Changing a minibinder against an osmotin from Pleurotus ostreatus

The target is osmotin, a thaumatin-like protein from Pleurotus ostreatus.

Target sequence: MQFSLKLLAIAFAIFPSALADRTFVININNDCPSDVPLFINAAFDSIIPRGAGVTKTFPENFSGLIYSTANGGLGTGRLVTSAGFHLEDDYYYILKDETHFNMGVTVSPQAAAANGFCPKLSCETADCTGVFPLSQQPLSFPPPGDSPPAPPLAECPGANSGFTVTFCPTQAFPPDADI

Starting binder sequence: MKMSKEELKKKFEIMMDYFKKNNPELYKKLVMFYGNASSKPVDEEYLQEVVKDIKSIQLAYLKEQ

Backbone model:
């Protein structure tokens, strides 16, 4: 009986979109003073030219890290600042390796910030706050509720279907990374 | 046995020289991304991982051709 009700509810919403998983569009902009390599979950994706961007589409089950290895980073996600996502719950965060700050990163939802939801996240200096250190990288996520998750985890629920990730929002690499 | 730091630096330099000769467009980008990798005070593990990342980039470029 419960399963029949679920099927009937799906039938009342007989649009393909009612049965389809959500997708998210993530714009990744390179404001660094050079071209940068883009990595997603330890896989090289592309080279983003200086001042340009790429658009990526993700299914809602995407969970992982988006980052660049320029200025002393590693493709494994070590020695970088990463934009982190757990899209099925609308979660996003910044993950920062406390041993090396290769570049600044911002993450902005498409939807406007309201009631503690959908904040712009920013890490523009080596001592930035409001981030997960790599040693405390989230491996699991709390179930969503009516209140925003505890910082440094962020949530943009509802109609949000996109984010903008910006590498080097200060248009420079950090000075110490020159080594 | 792991390679010594000196052997890893030589491997990195040989690989960069190969790109300089055989794919100068890609070489310019790799220098921009990793040009100081062999001079970093980071251990041998760092240099090993940079070499792996460069190979991944090379493979992606070959597939695009």
């Amino acid at each position: 009986m419960q399963f029949s009700l679920k099927l009937l509810a799906i039938a009342f919403a007989i649009f393909p979109s009612a049965l389809a998983d959500r997708t998210f569009v993530i714009n990744i902009n390179n404001d660094c003073p050079s071209d940068v390599p883009l990595f997603i979950n330890a896989a090289f994706d592309s080279i983003i030219p200086r001042g340009a961007g790429v658009t990526k589409t993700f299914p809602e089950n995407f969970s992982g890290l988006i980052y660049s290895t320029a200025n002393g980073g590693l493709g494994t996600g070590r020695l970088v600042t990463s934009a982190g996502f757990h899209l099925e719950d609308d979660y996003y965060y910044i993950l920062k390796d406390e041993t090396h700050f290769n570049m600044g990163v911002t993450v902005s939802p498409q939807a406007a910030a309201a009631n503690g939801f959908c904040p712009k996240l920013s890490c523009e200096t080596a001592d930035c706050t409001g981030v997960f250190p790599l040693s405390q990288q989230p491996l699991s996520f709390p179930p969503p509720g009516d209140s925003p998750p505890a910082p440094p985890l962020a949530e943009c629920p509802g109609a949000n279907s996109g984010f903008t990730v910006t590498f080097c929002p200060t248009q420079a690499f950090p000075p110490d990374a020159d080594i | 046995m792991k390679m010594s730091k000196e052997e890893l630096k030589k491997k990195f330099e040989i690989m960069m020289d190969y790109f300089k000769k055989n794919n100068p467009e890609l070489y310019k980008k790799l220098v921009m991304f990793y040009g100081n990798a062999s001079s970093k005070p980071v251990d041998e593990e760092y240099l090993q991982e940079v070499v792996k990342d460069i190979k991944s980039i090379q493979l992606a470029y070959l597939k695009e051709q």

Every structure and every effect on binding described here is inferred by computation, and none has been measured.

Our first trial, F33W/E49D, is predicted to improve binding. In the binder's second helix, Phe33 lies against the target's Asp35, Val36, Pro37 and Ile47. Tryptophan keeps those contacts, reaches Ala70 and adds a hydrogen bond to the Asp35 backbone, while its own backbone bonds with Asn71 and Gly72. In the third helix, Asp49 stays against the target's Leu74 and gains a salt bridge to Arg78. Either change could be helping, and both enter the current lead.

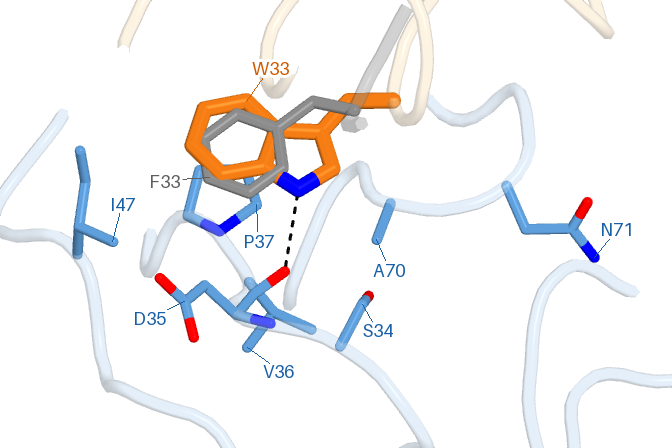
F33W beside the target's Asp35, Val36, Pro37, Ile47 and Ala70, with the old side chain gray, the new one orange and target residues blue. In every panel, a dashed line is a polar contact in that particular model; the text counts only contacts that most of the models share.

With A37F, computed binding goes up. Ala37, in the binder's loop, touches the target's Gly72, yet phenylalanine finds no lasting partner. Instead, the binder's Lys40 settles against the target's Gly72 and His100, and Pro41 against Leu79, while Glu45 loses its salt bridge to the target's Arg78. The benefit may therefore come from a repositioned loop. Phe37 joins the current lead.

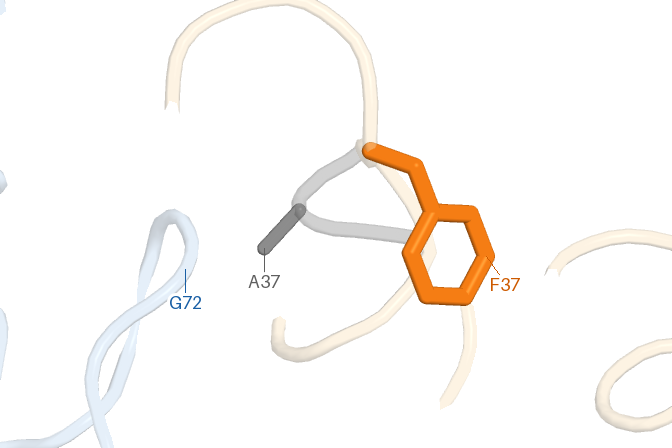
A37F near the target's Gly72.

Q48E/A60G comes out behind in the prediction. In the binder's third helix, position 48 has no stable target contact before or after, and glycine only grazes the target's Phe44, where Ala60 rested. Lost packing or added negative charge could be responsible. The current lead stays.

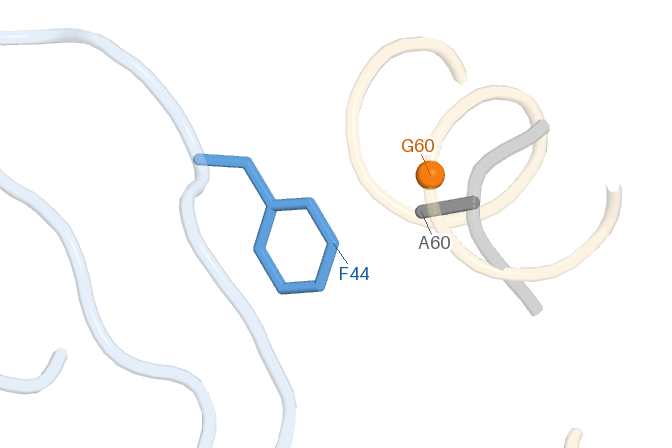
A60G near the target's Phe44.

K29L is expected to reduce affinity sharply. Lys29, in the binder's second helix, forms a salt bridge with the target's Asp35. Leucine still touches that residue but cannot complement its charge, a likely reason for the drop. The binder's Lys40 and Pro41 also lose their contacts, although Glu45 regains its bridge to the target's Arg78. We keep lysine.

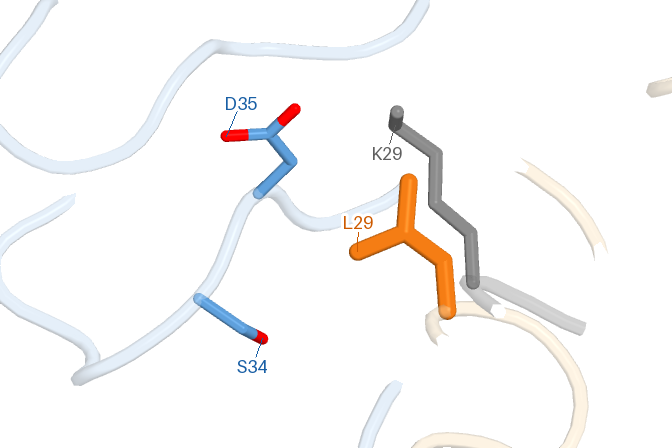
K29L beside the target's Ser34 and Asp35.

S56A leaves computed binding about the same. Serine and alanine alike barely reach the target's Phe44 from the third helix, so the hydroxyl seems to matter little. A new contact between the binder's Ser39 and the target's Asp176 brings no clear gain, and the current lead stands.

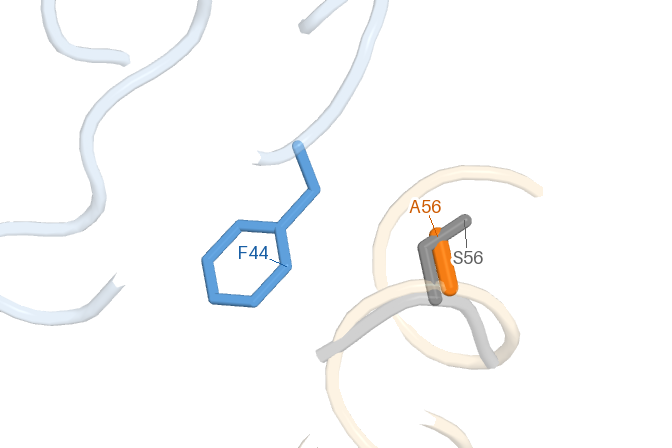
S56A near the target's Phe44.

N36Y/I57V is predicted to impair binding severely. In the current lead, the loop's Asn36 brushes the target's Asp176, and Ile57 in the third helix rests on the target's Phe44. Tyrosine might crowd the loop, and valine might fall short of the ring, but the variant has no reliable placement in which to check. We drop it.

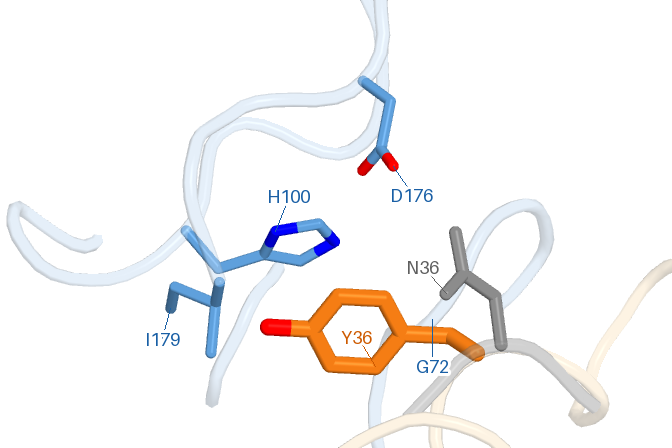
N36Y with the target's Gly72, His100, Asp176 and Ile179.

For W33K/A60F, computed binding goes down steeply. Lysine puts a flexible, charged chain where the binder's tryptophan covers a largely nonpolar patch, and phenylalanine adds bulk where Ala60 meets the target's Phe44. Either could disturb the fit, but the modelled complex is too uncertain to show new contacts. Neither is kept.

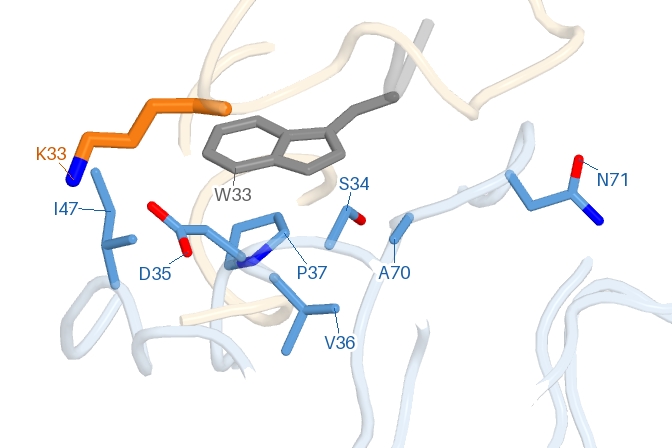
W33K, laid onto the earlier design's pose, with the target's Asp35, Val36, Pro37, Ile47 and Ala70.

Y34F/S38N comes out far behind in the prediction. Tyr34, in the binder's second helix, packs against and hydrogen bonds to the target's Thr69. Without the hydroxyl, the ring only skims Thr69 and Gly73. In the loop, Ser38 hydrogen bonds to the target's Asp178, whereas asparagine holds no steady contact, and Lys40 also leaves the target's His100. We cannot divide the blame between the changes, and both are discarded.

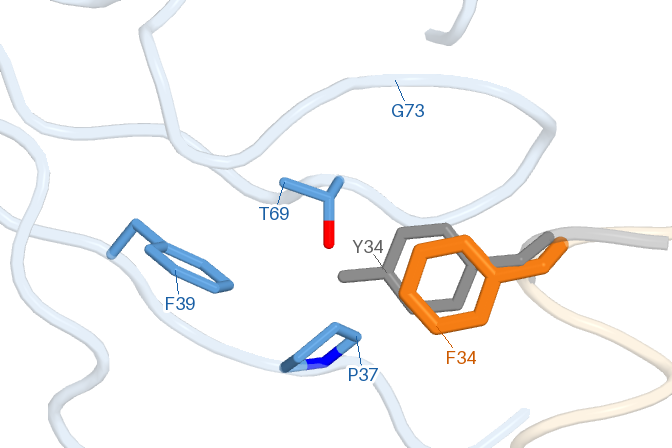
Y34F with the target's Pro37, Phe39, Thr69 and Gly73.

N36D/S38V is expected to reduce affinity greatly. Aspartate brings a negative charge to a binder position near the target's Asp176, and valine lacks the hydroxyl that Ser38 offers the target's Asp178. Both seem poorly suited to an acidic surface, though no dependable pose emerges to support that reading. The current lead remains.

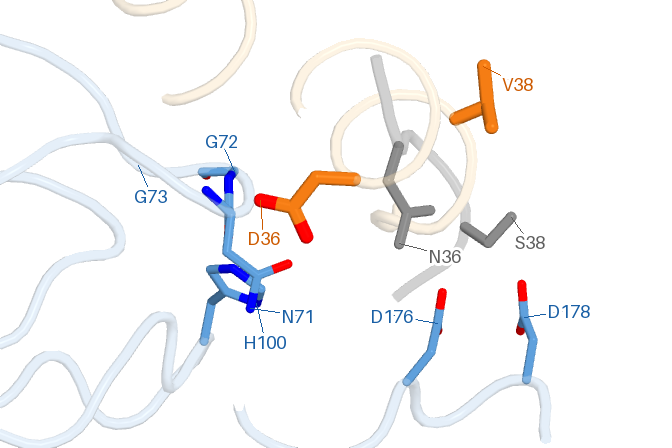
N36D/S38V, laid onto the earlier design's pose, with the target's Gly72, His100, Asp176 and Asp178.

P41Y/I57W is predicted to impair binding heavily. The loop's Pro41 sits on the target's Leu79, and the binder's Ile57 on the target's Phe44. Large aromatics may not fit these places, and losing proline may loosen the loop. These remain guesses, since the variant cannot be placed with confidence. It is set aside.

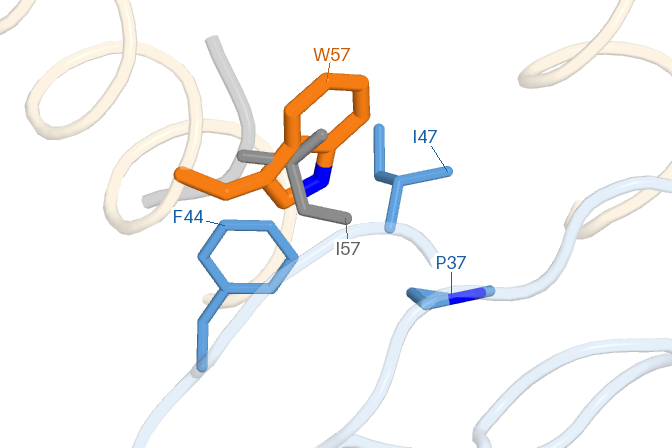
I57W with the target's Pro37, Phe44 and Ile47.

With Y34F/E45H, computed binding goes down a long way. The binder again loses the hydroxyl that bonds to the target's Thr69, along with a third-helix glutamate that only just touches the target's Arg78. No trustworthy pose results. Two setbacks sharing Y34F suggest that the hydroxyl matters, but neither isolates it. The current lead holds.

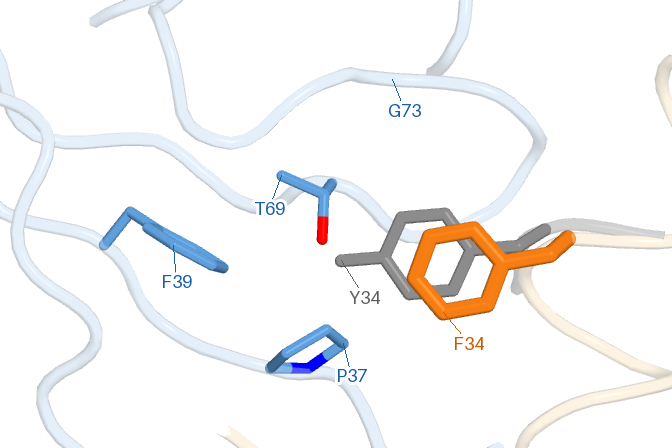
Y34F near the target's Pro37, Phe39, Thr69 and Gly73.

M32L comes out far behind in the prediction. Met32, in the binder's second helix, lies against the target's Ser34, while leucine makes only glancing contact with Ser34 and Asn71. The binder's Pro41 leaves the target's Leu79, and Glu45 regains its bridge to Arg78. Methionine's longer, unbranched chain may fit better, though these contacts hardly explain so large an effect. Methionine stays.

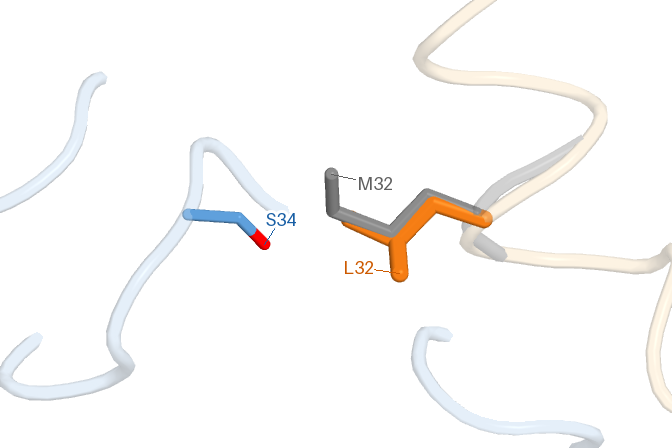
M32L beside the target's Ser34.

W33F, a return to the starting residue, is expected to reduce affinity substantially. Phenylalanine still covers the target's Asp35, Val36, Pro37 and Ile47, but loses Ala70 and the hydrogen bond to the Asp35 backbone. Its own backbone bonds to Asn71 instead of Gly72, and the binder's Met32 picks up the target's Asp35. This change isolates the tryptophan, whose larger ring and NH donor probably account for its advantage. We retain it.

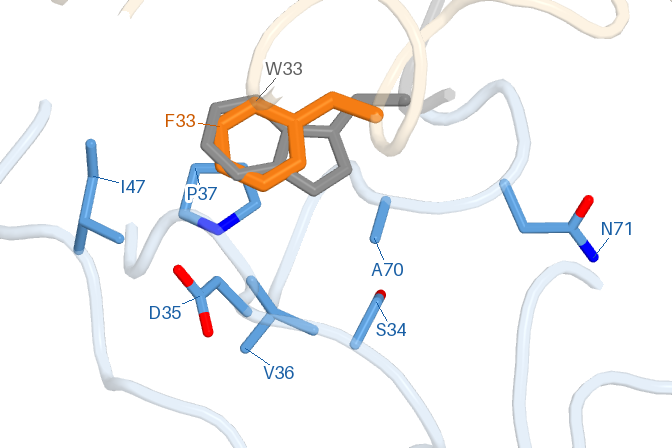
W33F with the target's Asp35, Val36, Pro37, Ile47, Ala70 and Asn71.

D53Q is predicted to impair binding severely. From the binder's third helix, Asp53 touches the target's Phe39 and hydrogen bonds to the backbone of Gly75. Glutamine is longer and neutral, so it may be unable to reproduce that arrangement, although the model offers no reliable pose. Aspartate stays.

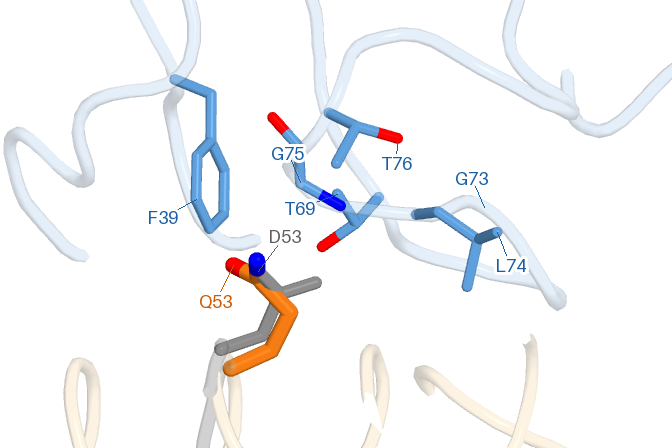
D53Q with the target's Phe39, Leu74, Gly75 and Thr76.

For P41G/Y46A, computed binding goes down sharply. Glycine gives up the loop's contact with the target's Leu79. In the third helix, Tyr46 covers the target's Leu74 and Leu79, whereas alanine scarcely reaches Leu74 and Arg78. The binder's Phe37 now meets Leu74, but Lys40 loses the target's Gly72 and His100. Uncovering the two leucines is a plausible cause, and neither change is adopted.

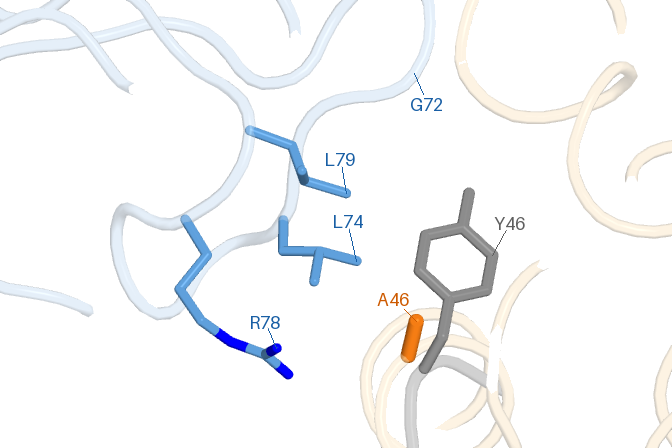
Y46A with the target's Gly72, Leu74, Arg78 and Leu79.

W33F/V42F comes out far behind in the prediction. Phe33 again lacks tryptophan's contact with the target's Ala70 and its bond to the Asp35 backbone. Loop position 42 has no lasting target partner with either residue. New contacts from the binder's Lys29, Met32 and Ser39, to the target's Ile47, Asp35 and Asp176 respectively, do not compensate. W33F alone could explain the result, and the current lead is unchanged.

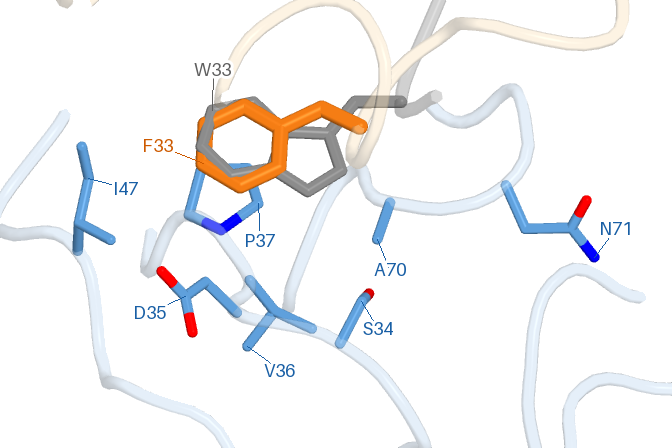
W33F beside the target's Asp35, Val36, Pro37, Ile47, Ala70 and Asn71.

S39N/A60G is expected to enhance affinity. The loop's Ser39 only brushes the target's His100 and Asp176. Asparagine packs against Asp176 and hydrogen bonds to it, and also makes a backbone hydrogen bond with His100. Gly60 barely meets the target's Phe44, while the binder's Ile57 gains contact with the target's Phe39. The new hydrogen bonds are a plausible source of the gain, but neither change is tested alone. Both are carried forward.

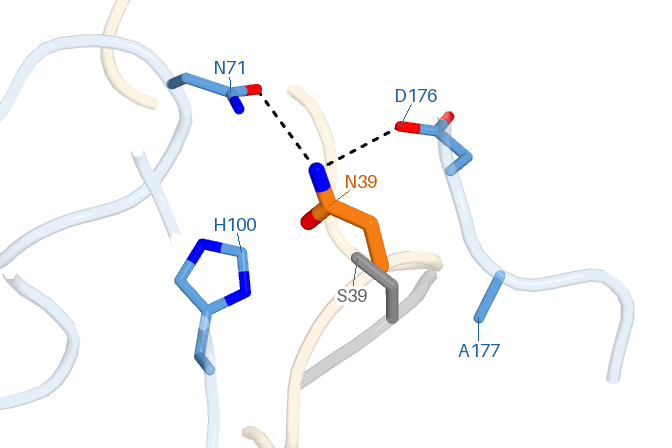
S39N with the target's Asn71, His100, Asp176 and Ala177.

This design, carrying F33W/A37F/S39N/E49D/A60G, is the best overall. It comes out far ahead of the start in the prediction, with a confidently modelled interface.

Final binder sequence: MKMSKEELKKKFEIMMDYFKKNNPELYKKLVMWYGNFSNKPVDEEYLQDVVKDIKSIQLGYLKEQ

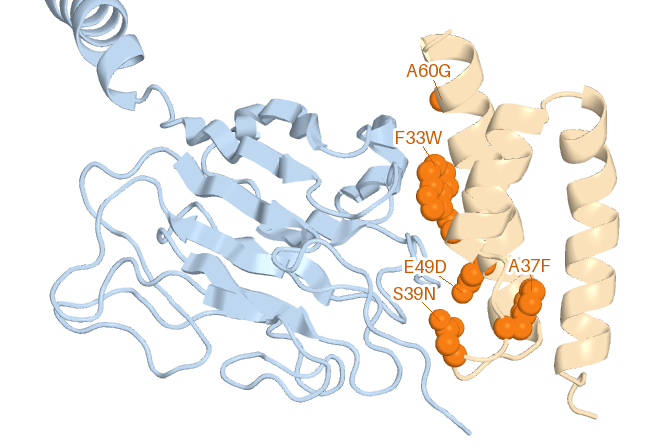
The whole final complex, with the target pale blue, the binder pale orange and the side chains that differ from the start as orange spheres.

So what does this target want? In the binder's second helix, the predictions favor tryptophan at 33, covering the patch around the target's Pro37 and bonding to the Asp35 backbone. Beside it they favor a positive Lys29 for the target's Asp35, a flexible Met32 against Ser34 and, less certainly, the Tyr34 hydroxyl for Thr69.

In the binder's loop, they favor neutral hydrogen-bonding residues, Asn36 and Asn39, facing the target's Asp176, with Lys40 against Gly72 and His100, and Pro41 against Leu79 and Thr99. Phe37 appears to help indirectly. In the third helix, they favor a short, acidic Asp53 at the target's Gly75 backbone. The best design also sets Asp49 against the target's Arg78, and uses Tyr46, Ile57 and Tyr61 to cover its Leu74, Leu79, Phe39, Phe44 and Ile47, though none of these binder residues is tested alone.

The clearest changes to avoid in the binder, according to the predictions, are removing the charge at 29, branching the chain at 32, shrinking the ring at 33 and putting glutamine at 53. Paired changes also caution against an acid at 36, bulky aromatics at 41 or 57, and stripping away the side chains that cover the target's leucines.